# A minibinder against a DUF4142 protein from Blastopirellula marina

A glycine lies in the middle of the binding site, leaving room on a target helix for a partner's side chains to approach closely. The target is a DUF4142 domain-containing protein from Blastopirellula marina, possibly a single domain of it. All structures and outcomes here are computed, and none comes from an assay.

Target sequence: MLSIRSLTGLALSAILLVTMSGCGPSPGAEYAVKTLEITHRIPGSVQGWGMVLDPWFKGGQVNLEDLARTKTMGNESMKQIRDAVYAVEVPSDPKAKEFAELVQGYCDWQVETFIGTLNEVSELAEQENPASLPTLQKASALLQPLEDAEQEWVKKINAQAKKLGLQVK

Starting binder: MREEWRERREKREEKKKKYKKILKSLEELLKSSKISGEVREKLKREIYALKFYLRIFFSYRFYIYA

The two are predicted to dock like this:
């Protein structure tokens, strides 16, 4: 009896393909895999920007030249990720169309709300460098809704991915 | 190869959980009436910084299994 763990360790991609290979691959499942893999670029898009802002949250000074550069890079990178998701052809299947609306909406939220919030925090850092405690409280309050909002997107995306035959965590 | 990705996910989630545990402990300490105003202000700065750190560096990632 072959161990499922040893085959899983070497062939997870093949196991995924095998589970989707009945009467041919599900176009909706393929769409979901491809678009969700593109979203893995999201954390990296703002990593440099976060590193530049980190000293400011700790009571230090932010390097304003680095802030301007990493802000521009983060804004551009996130838009490129959204564009890449939108560029994937949406299958005609209704379940796939519902998933597409969710993953595209999530990317729109990333560009408009998450990046927009970081732009607002950056404005605070440009106005008060280093920050007073009230200014840090204001910045933290701007960031506070982001976690719950993202969790709602993730919940909807995971639920729809499951309807397409995928297991996400 | 895929098992290496699962192990990286588990390590990242364990680290995220550790930082969230620290954050929870700091937030509970902030509720105490026994800390001074100066200590309270320093604690608020640490909490805001850790929240930012978690938001930026430990954001959600989708992990797909079929």
């Amino acid at each position: 009896m072959l161990s499922i763990r040893s085959l899983t360790g070497l062939a997870l991609s093949a196991i995924l393909l095998v589970t989707m290979s009945g009467c041919g691959p599900s176009p909706g499942a393929e769409y979901a895999v491809k678009t969700l893999e593109i979203t893995h670029r999201i954390p990296g898009s703002v990593q440099g920007w976060g590193m530049v802002l980190d000293p400011w949250f700790k009571g230090g000074q932010v390097n304003l030249e680095d802030l301007a550069r990493t802000k521009t890079m983060g804004n551009e990178s996130m838009k490129q990720i959204r564009d890449a998701v939108y560029a994937v052809e949406v299958p005609s299947d209704p379940k796939a169309k519902e998933f597409a609306e969710l993953v595209q909406g999530y990317c729109d939220w990333q560009v408009e709300t998450f990046i927009g919030t970081l732009n607002e925090v950056s404005e605070l850092a440009e106005q008060e460098n280093p920050a007073s405690l009230p200014t840090l409280q204001k910045a933290s309050a701007l960031l506070q809704p982001l976690e719950d909002a993202e969790q709602e997107w993730v919940k909807k995306i995971n639920a729809q991915a499951k309807k397409l035959g995928l297991q996400v965590k | 190869m895929r098992e290496e990705w699962r192990e990286r996910r588990e390590k990242r989630e364990e680290k995220k959980k550790k930082y969230k545990k620290i954050l929870k402990s700091l937030e509970e300490l902030l509720k105490s009436s026994k800390i001074s105003g100066e200590v309270r202000e320093k604690l608020k700065r640490e909490i805001y910084a850790l929240k930012f750190y978690l938001r930026i560096f430990f954001s959600y990632r989708f992990y797909i299994y079929a």

The binder has two helices and a tail. Its second helix sets Phe52, Ile56 and Phe57 around that glycine, target Gly50. Each variant is made from and compared with the reference, the best design so far. Substitutions always refer to the binder.

## p.Tyr48Phe/p.Arg55Lys

In the second helix, Tyr48 lies against target Leu133, Leu136, Gln137 and Ser140. Arg55 touches target Phe114 and Leu146 and pairs with Glu150.

The variant comes out far behind in the prediction. No reliable binding arrangement emerges, so contacts cannot show which of these conservative changes is costly.

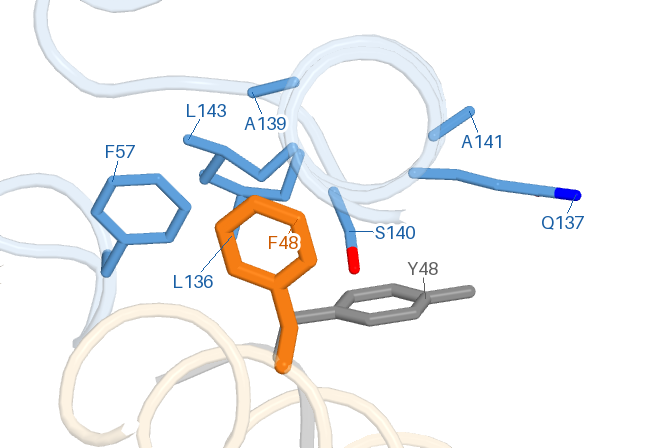
p.Tyr48Phe, overlaid on the reference pose near target Leu136, Gln137 and Ser140, with the old side chain gray, the new one orange and target residues blue. These views use one predicted model apiece and draw its polar contacts as dashes; the discussion ignores those that don't recur across predictions.

## p.Tyr60Ser/p.Tyr63His

In the tail, Tyr60 touches target Val154 and hydrogen-bonds to Asn158 and the Lys169 backbone. Tyr63 also binds Lys169, backbone to backbone.

Predicted affinity is essentially unchanged, and the reference stays. Ser60 hydrogen-bonds to target Glu147 and touches Gln151, while the His63 backbone binds Asn158. New polar contacts apparently compensate for the old.

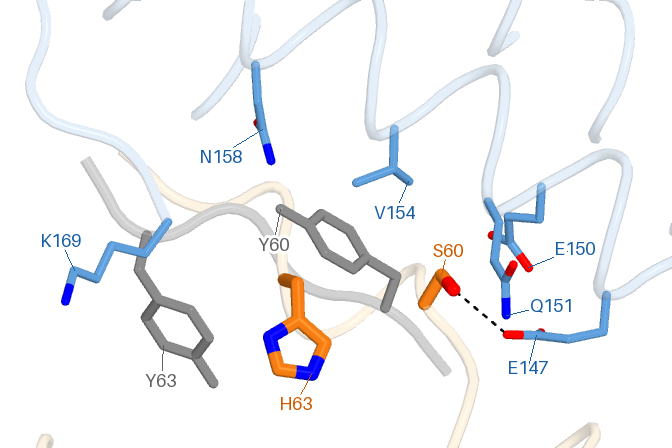
p.Tyr60Ser/p.Tyr63His with target Glu147, Gln151, Asn158 and Lys169.

## p.Ala49Gly/p.Ile56Phe

Ala49 rests on target Phe57 and Lys58, and Ile56 on target Val46, Gly50, Phe114 and Leu118.

This pair is expected to reduce affinity sharply. Gly49 only grazes target Phe57, although Phe56 keeps the isoleucine's partners and adds Gln47. Glycine may weaken both packing and the helix, or the larger ring may crowd the site.

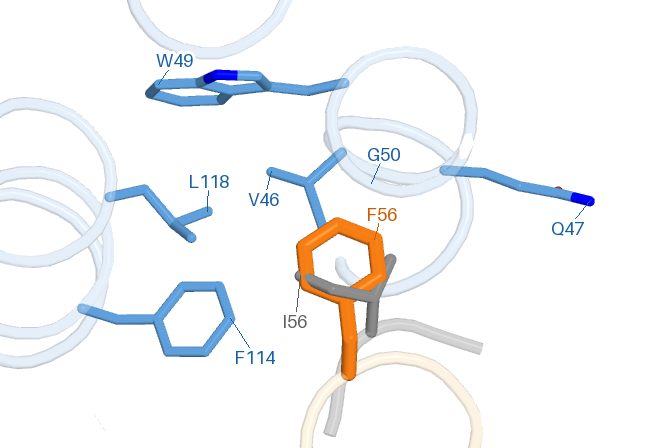
p.Ile56Phe among target Val46, Gln47, Gly50, Phe114 and Leu118.

## p.Phe52Ile/p.Phe57Leu

Binder Phe52 covers target Gly50, Leu53, Asp54 and Phe57. Binder Phe57 meets target Gln47, Gly50 and Met51.

The prediction puts this variant far behind, and it yields no trustworthy pose. Flat rings may cover the glycine surface better than branched side chains, though neither substitution is tested alone.

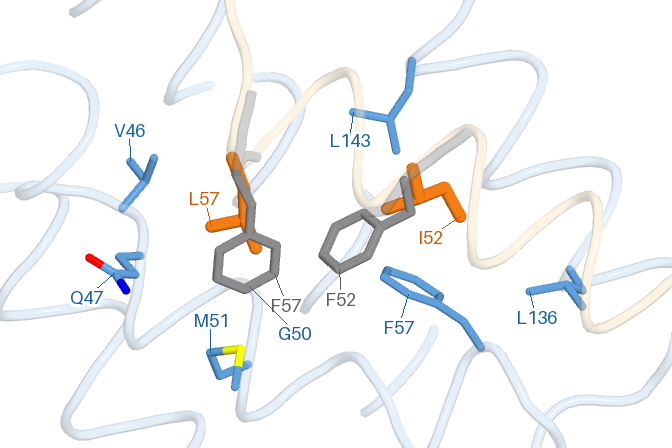
p.Phe52Ile/p.Phe57Leu near target Gln47, Gly50, Met51 and Phe57.

## p.Arg45Gln/p.Ile64Val

Arg45, in the second helix, touches target Leu136. In the tail, Ile64 contacts target Val33, Leu36 and Val168.

Together the substitutions are expected to enhance affinity, and the variant becomes the reference. Gln45 hydrogen-bonds to the target Phe57 backbone and leans on Lys58, where a neutral amide plausibly fits better than a positive charge. Val64 exchanges target Val33 for Leu166, and binder Arg55 adds a salt bridge to Glu147. Credit belongs to the pair.

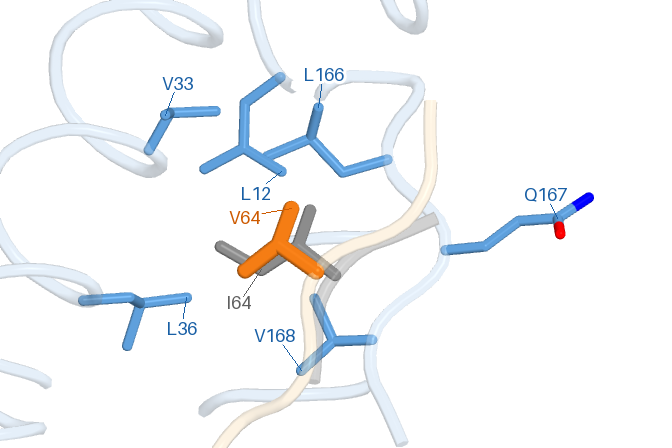
p.Ile64Val with target Val33, Leu36, Leu166 and Val168.

## p.Met1Ser/p.Tyr60Pro

Met1 has no stable partner. Tyr60 touches target Val154 and Lys169, hydrogen-bonding to Asn158 and the Lys169 backbone.

The variant comes out level in the prediction and is not retained. Ser1 stays free, and Pro60 settles against target Glu150 and Val154. In this pose, the tyrosine's hydrogen bonds seem dispensable.

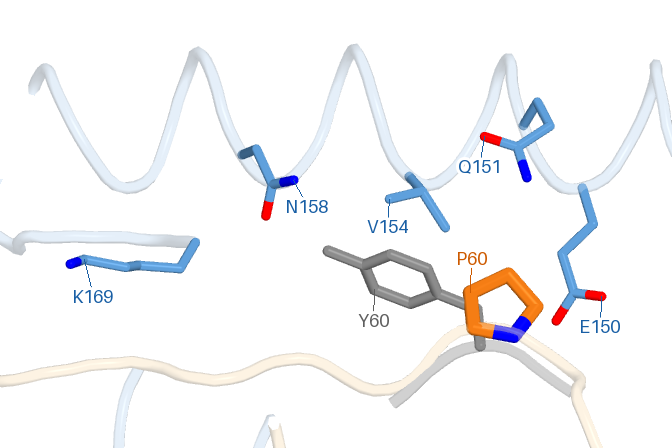
p.Tyr60Pro near target Glu150, Val154, Asn158 and Lys169.

## p.Lys20Arg/p.Glu41Ile

Lys20, in the first helix, forms a salt bridge with target Glu147. Glu41, in the second, rests on target Leu133.

Affinity is expected to fall. Arg20 preserves the bridge, but Ile41 scarcely reaches Leu133, and binder Lys51 loses a hydrogen bond to target Gln144. Those losses may outweigh new contacts from binder Trp5 to target His40 and Ala49 to Lys58.

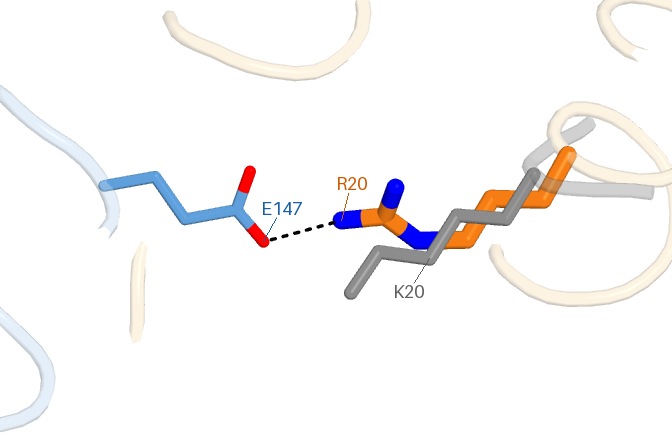
p.Lys20Arg beside target Glu147.

## p.Arg9Phe/p.Tyr60Pro

Arg9, in the first helix, only brushes target Lys169. Tyr60 still engages target Val154, Asn158 and Lys169.

No clear change in affinity is predicted, so the reference stands. Phe9 lies against Lys169, and Pro60 against target Glu150 and Val154. Any gain may be offset as binder Phe52 leaves target Leu143 and Ile56 leaves Val46.

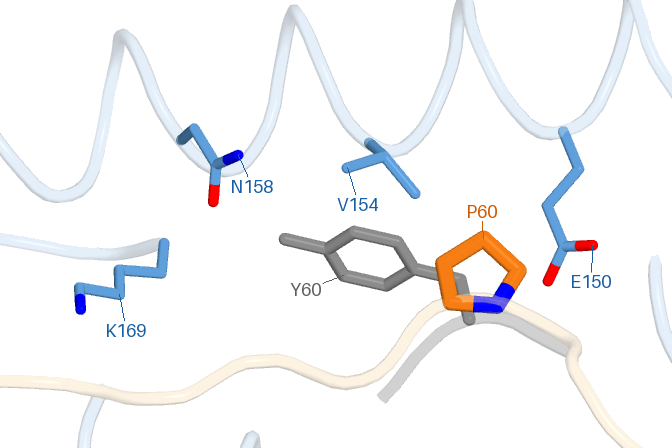
p.Tyr60Pro with target Glu150, Val154, Asn158 and Lys169.

## p.Glu41Ser/p.Phe57Ile

Glu41 contacts target Leu133, while binder Phe57 spans target Gln47, Gly50 and Met51.

A large reduction in affinity is expected. Ser41 hardly meets Leu133, and Ile57 retains only Gly50. The binder shifts, with Lys44 losing target Leu133, Lys51 losing Gln144 and Arg55 losing Phe114. Both replacements probably lack the reach of the originals.

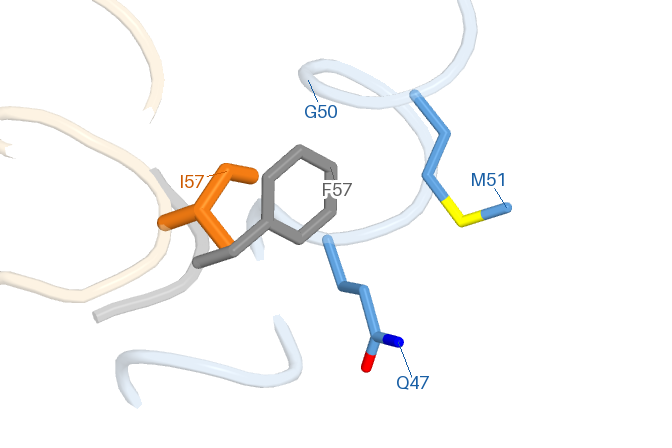
p.Phe57Ile against target Gln47, Gly50 and Met51.

## p.Arg55Ile/p.Tyr63Phe

Arg55 lies on target Phe114 and Leu146 and forms salt bridges with Glu147 and Glu150. Tyr63 binds the target Lys169 backbone through its own.

This variant comes out ahead in the prediction and becomes the reference. Ile55 nestles against target Phe114, Leu143 and Leu146, while binder Lys16 pairs with Glu147.

The pose also shifts. Phe63 contacts target Leu36, Val154, Ile157 and Asn158, and its backbone hydrogen-bonds to His40, largely the role binder Phe62 had at the start. Tyr60 moves from target Val154 toward Thr39, and binder Arg9 hydrogen-bonds to the Lys169 backbone. Matching nonpolar side chains to nonpolar patches likely helps, but the two contributions cannot be separated.

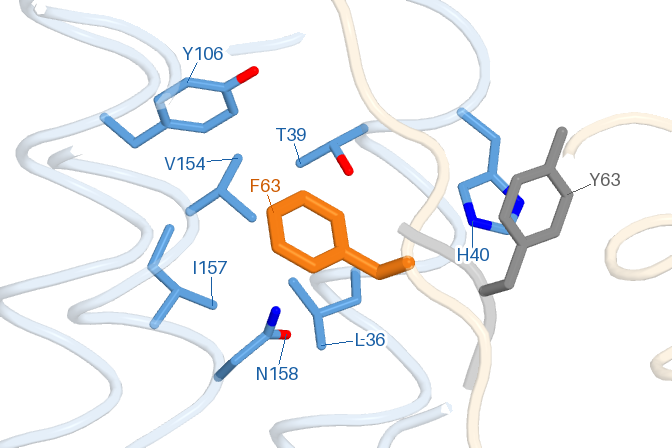
p.Tyr63Phe among target Leu36, His40, Val154, Ile157 and Asn158.

## p.Tyr65His/p.Ala66Pro

At the tail's tip, Tyr65 touches target Val33. Ala66 rests on target Gln167, and their backbones are hydrogen-bonded.

The substitutions are expected to reduce affinity. His65 merely skims Gln167, and Pro66 has no lasting partner. Binder Phe63 also loses its bond to target His40, and Lys16 its bridge to Glu147. Proline lacks an amide hydrogen, which may undo the backbone pairing.

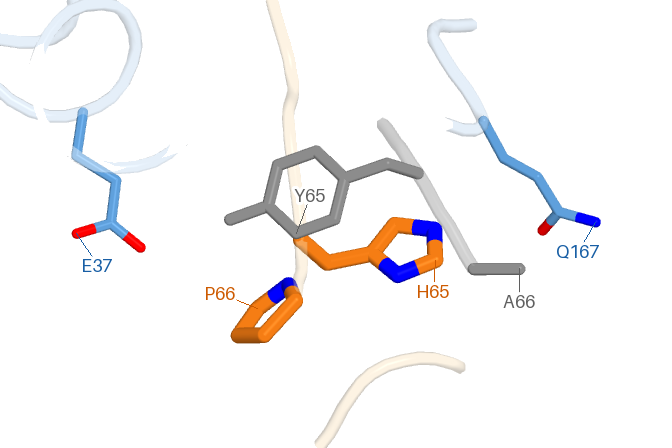
p.Tyr65His/p.Ala66Pro near target Glu37 and Gln167, with the old binder overlaid on the new pose.

## p.Trp5Arg/p.Ala66Pro

Trp5, in the first helix, leans on target His40, and Ala66 pairs with the target Gln167 backbone.

In the prediction, the variant falls behind. Arg5 finds a salt bridge with target Glu37, but Pro66 only grazes Leu166. Binder Arg9 and Val64 lose their hydrogen bonds to target Lys169. Proline again seems to loosen the tail, though removing tryptophan may contribute.

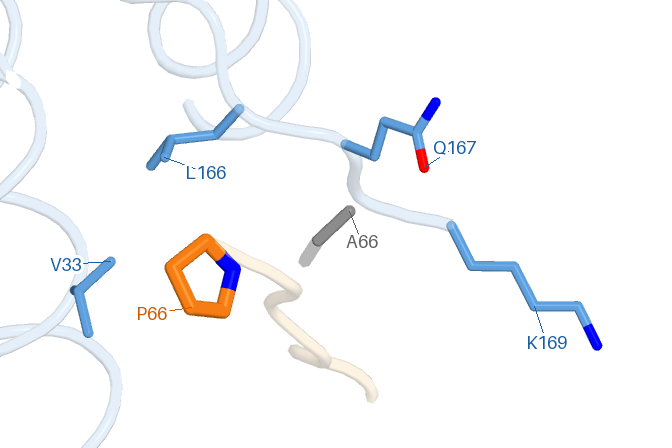
p.Ala66Pro near target Leu166, Gln167 and Lys169.

## p.Met1Ser/p.Lys11Arg

Met1 makes glancing contact with target Glu37, and Lys11, in the first helix, has no regular partner.

Expected affinity stays about the same, and so does the reference. Neither new residue engages the target steadily, suggesting that these positions contribute little.

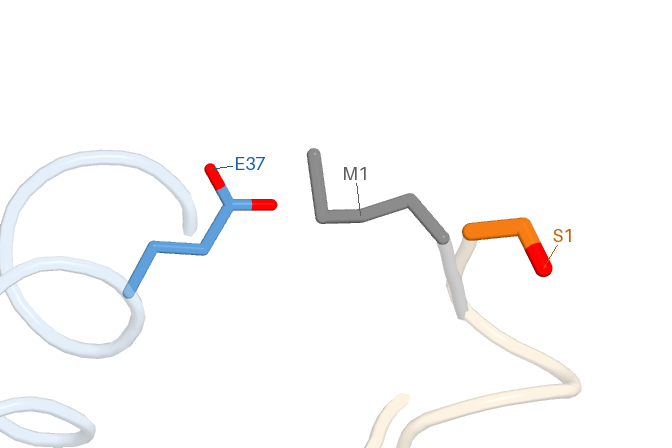
p.Met1Ser near target Glu37.

## p.Arg2Leu/p.Arg6Glu

In the first helix, Arg2 makes no sustained contact, while Arg6 touches the similarly charged target Lys169.

The prediction shows a near tie, leaving the reference in place. Leu2 remains free, and Glu6 forms a salt bridge with Lys169. The better charge match brings no evident gain, perhaps because water screens such peripheral pairs.

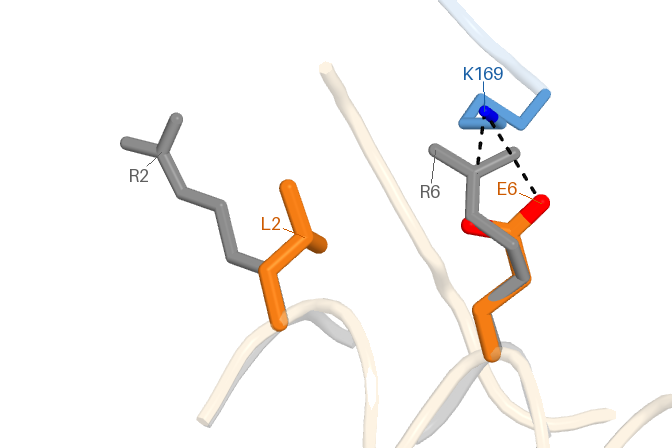
p.Arg2Leu/p.Arg6Glu with target Lys169.

## p.Tyr60Ser/p.Ala66Pro

Tyr60 now lies among target Thr39, His40, Ile42, Pro43 and Tyr106, hydrogen-bonding to Thr39 and to the backbone there and at His40. Ala66 holds target Gln167.

Lower affinity is predicted. Ser60 only brushes target Glu150, Gln151 and Val154, Pro66 disengages, and the pose shifts. Both substitutions remove a likely tail anchor, so either could be responsible.

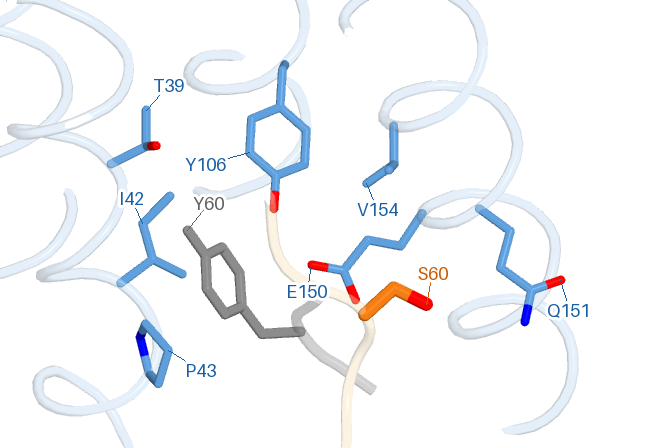
p.Tyr60Ser with target Thr39, Ile42, Pro43, Tyr106 and Val154.

## p.Arg8Glu/p.Tyr60Ser

Arg8, in the first helix, has no steady partner. Tyr60 occupies the patch around target Thr39, Pro43 and Tyr106.

This variant comes out behind in the prediction. Glu8 stays unengaged, Ser60 leaves the patch, and binder Ile55 loses target Leu146. Serine is the likelier cause, although the charge reversal is not excluded. Its earlier tolerance suggests that Tyr60 becomes important only once the tail rearranges.

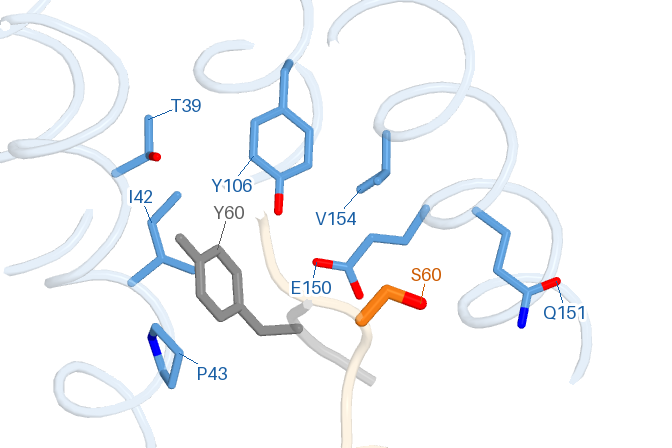
p.Tyr60Ser near target Thr39, Pro43, Tyr106, Glu150 and Gln151.

## What the target asks of a binder

The best design carries p.Arg45Gln/p.Arg55Ile/p.Tyr63Phe/p.Ile64Val. It comes out far ahead of the start in the prediction, with a confidently modelled interface.

Final binder: MREEWRERREKREEKKKKYKKILKSLEELLKSSKISGEVREKLKQEIYALKFYLIIFFSYRFFVYA

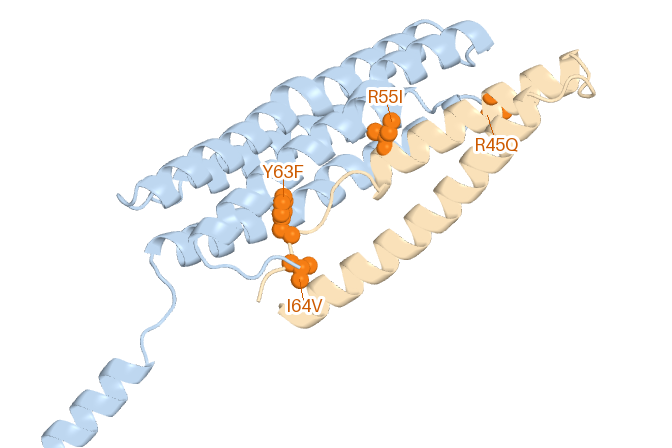
The final complex, with the target pale blue, the binder pale orange and side chains that differ from the start as orange spheres.

Although substitutions are always tested in pairs, the predictions favor a largely nonpolar second helix. Aromatic Phe52 and Phe57 flank target Gly50, Tyr48 covers target Leu133 and Leu136, and aliphatic Ile55 and Ile56 meet target Phe114. Small Ala49 and neutral, polar Gln45 suit the surface at target Phe57.

In the tail, they favor Tyr60 for packing and hydrogen bonding near target Thr39, and Phe63 between target Leu36 and Val154. Val64 and Ala66 supply backbone pairing with target Lys169 and Gln167. Binder Lys16 and Lys20 complement target Glu147, while positions 1, 2, 6 and 11 appear tolerant.

The predictions argue against proline at binder position 66, serine at 60 in the rearranged tail, and branched aliphatic replacements for the ring at 57. They also counsel caution with glycine at 49 or replacement of Glu41.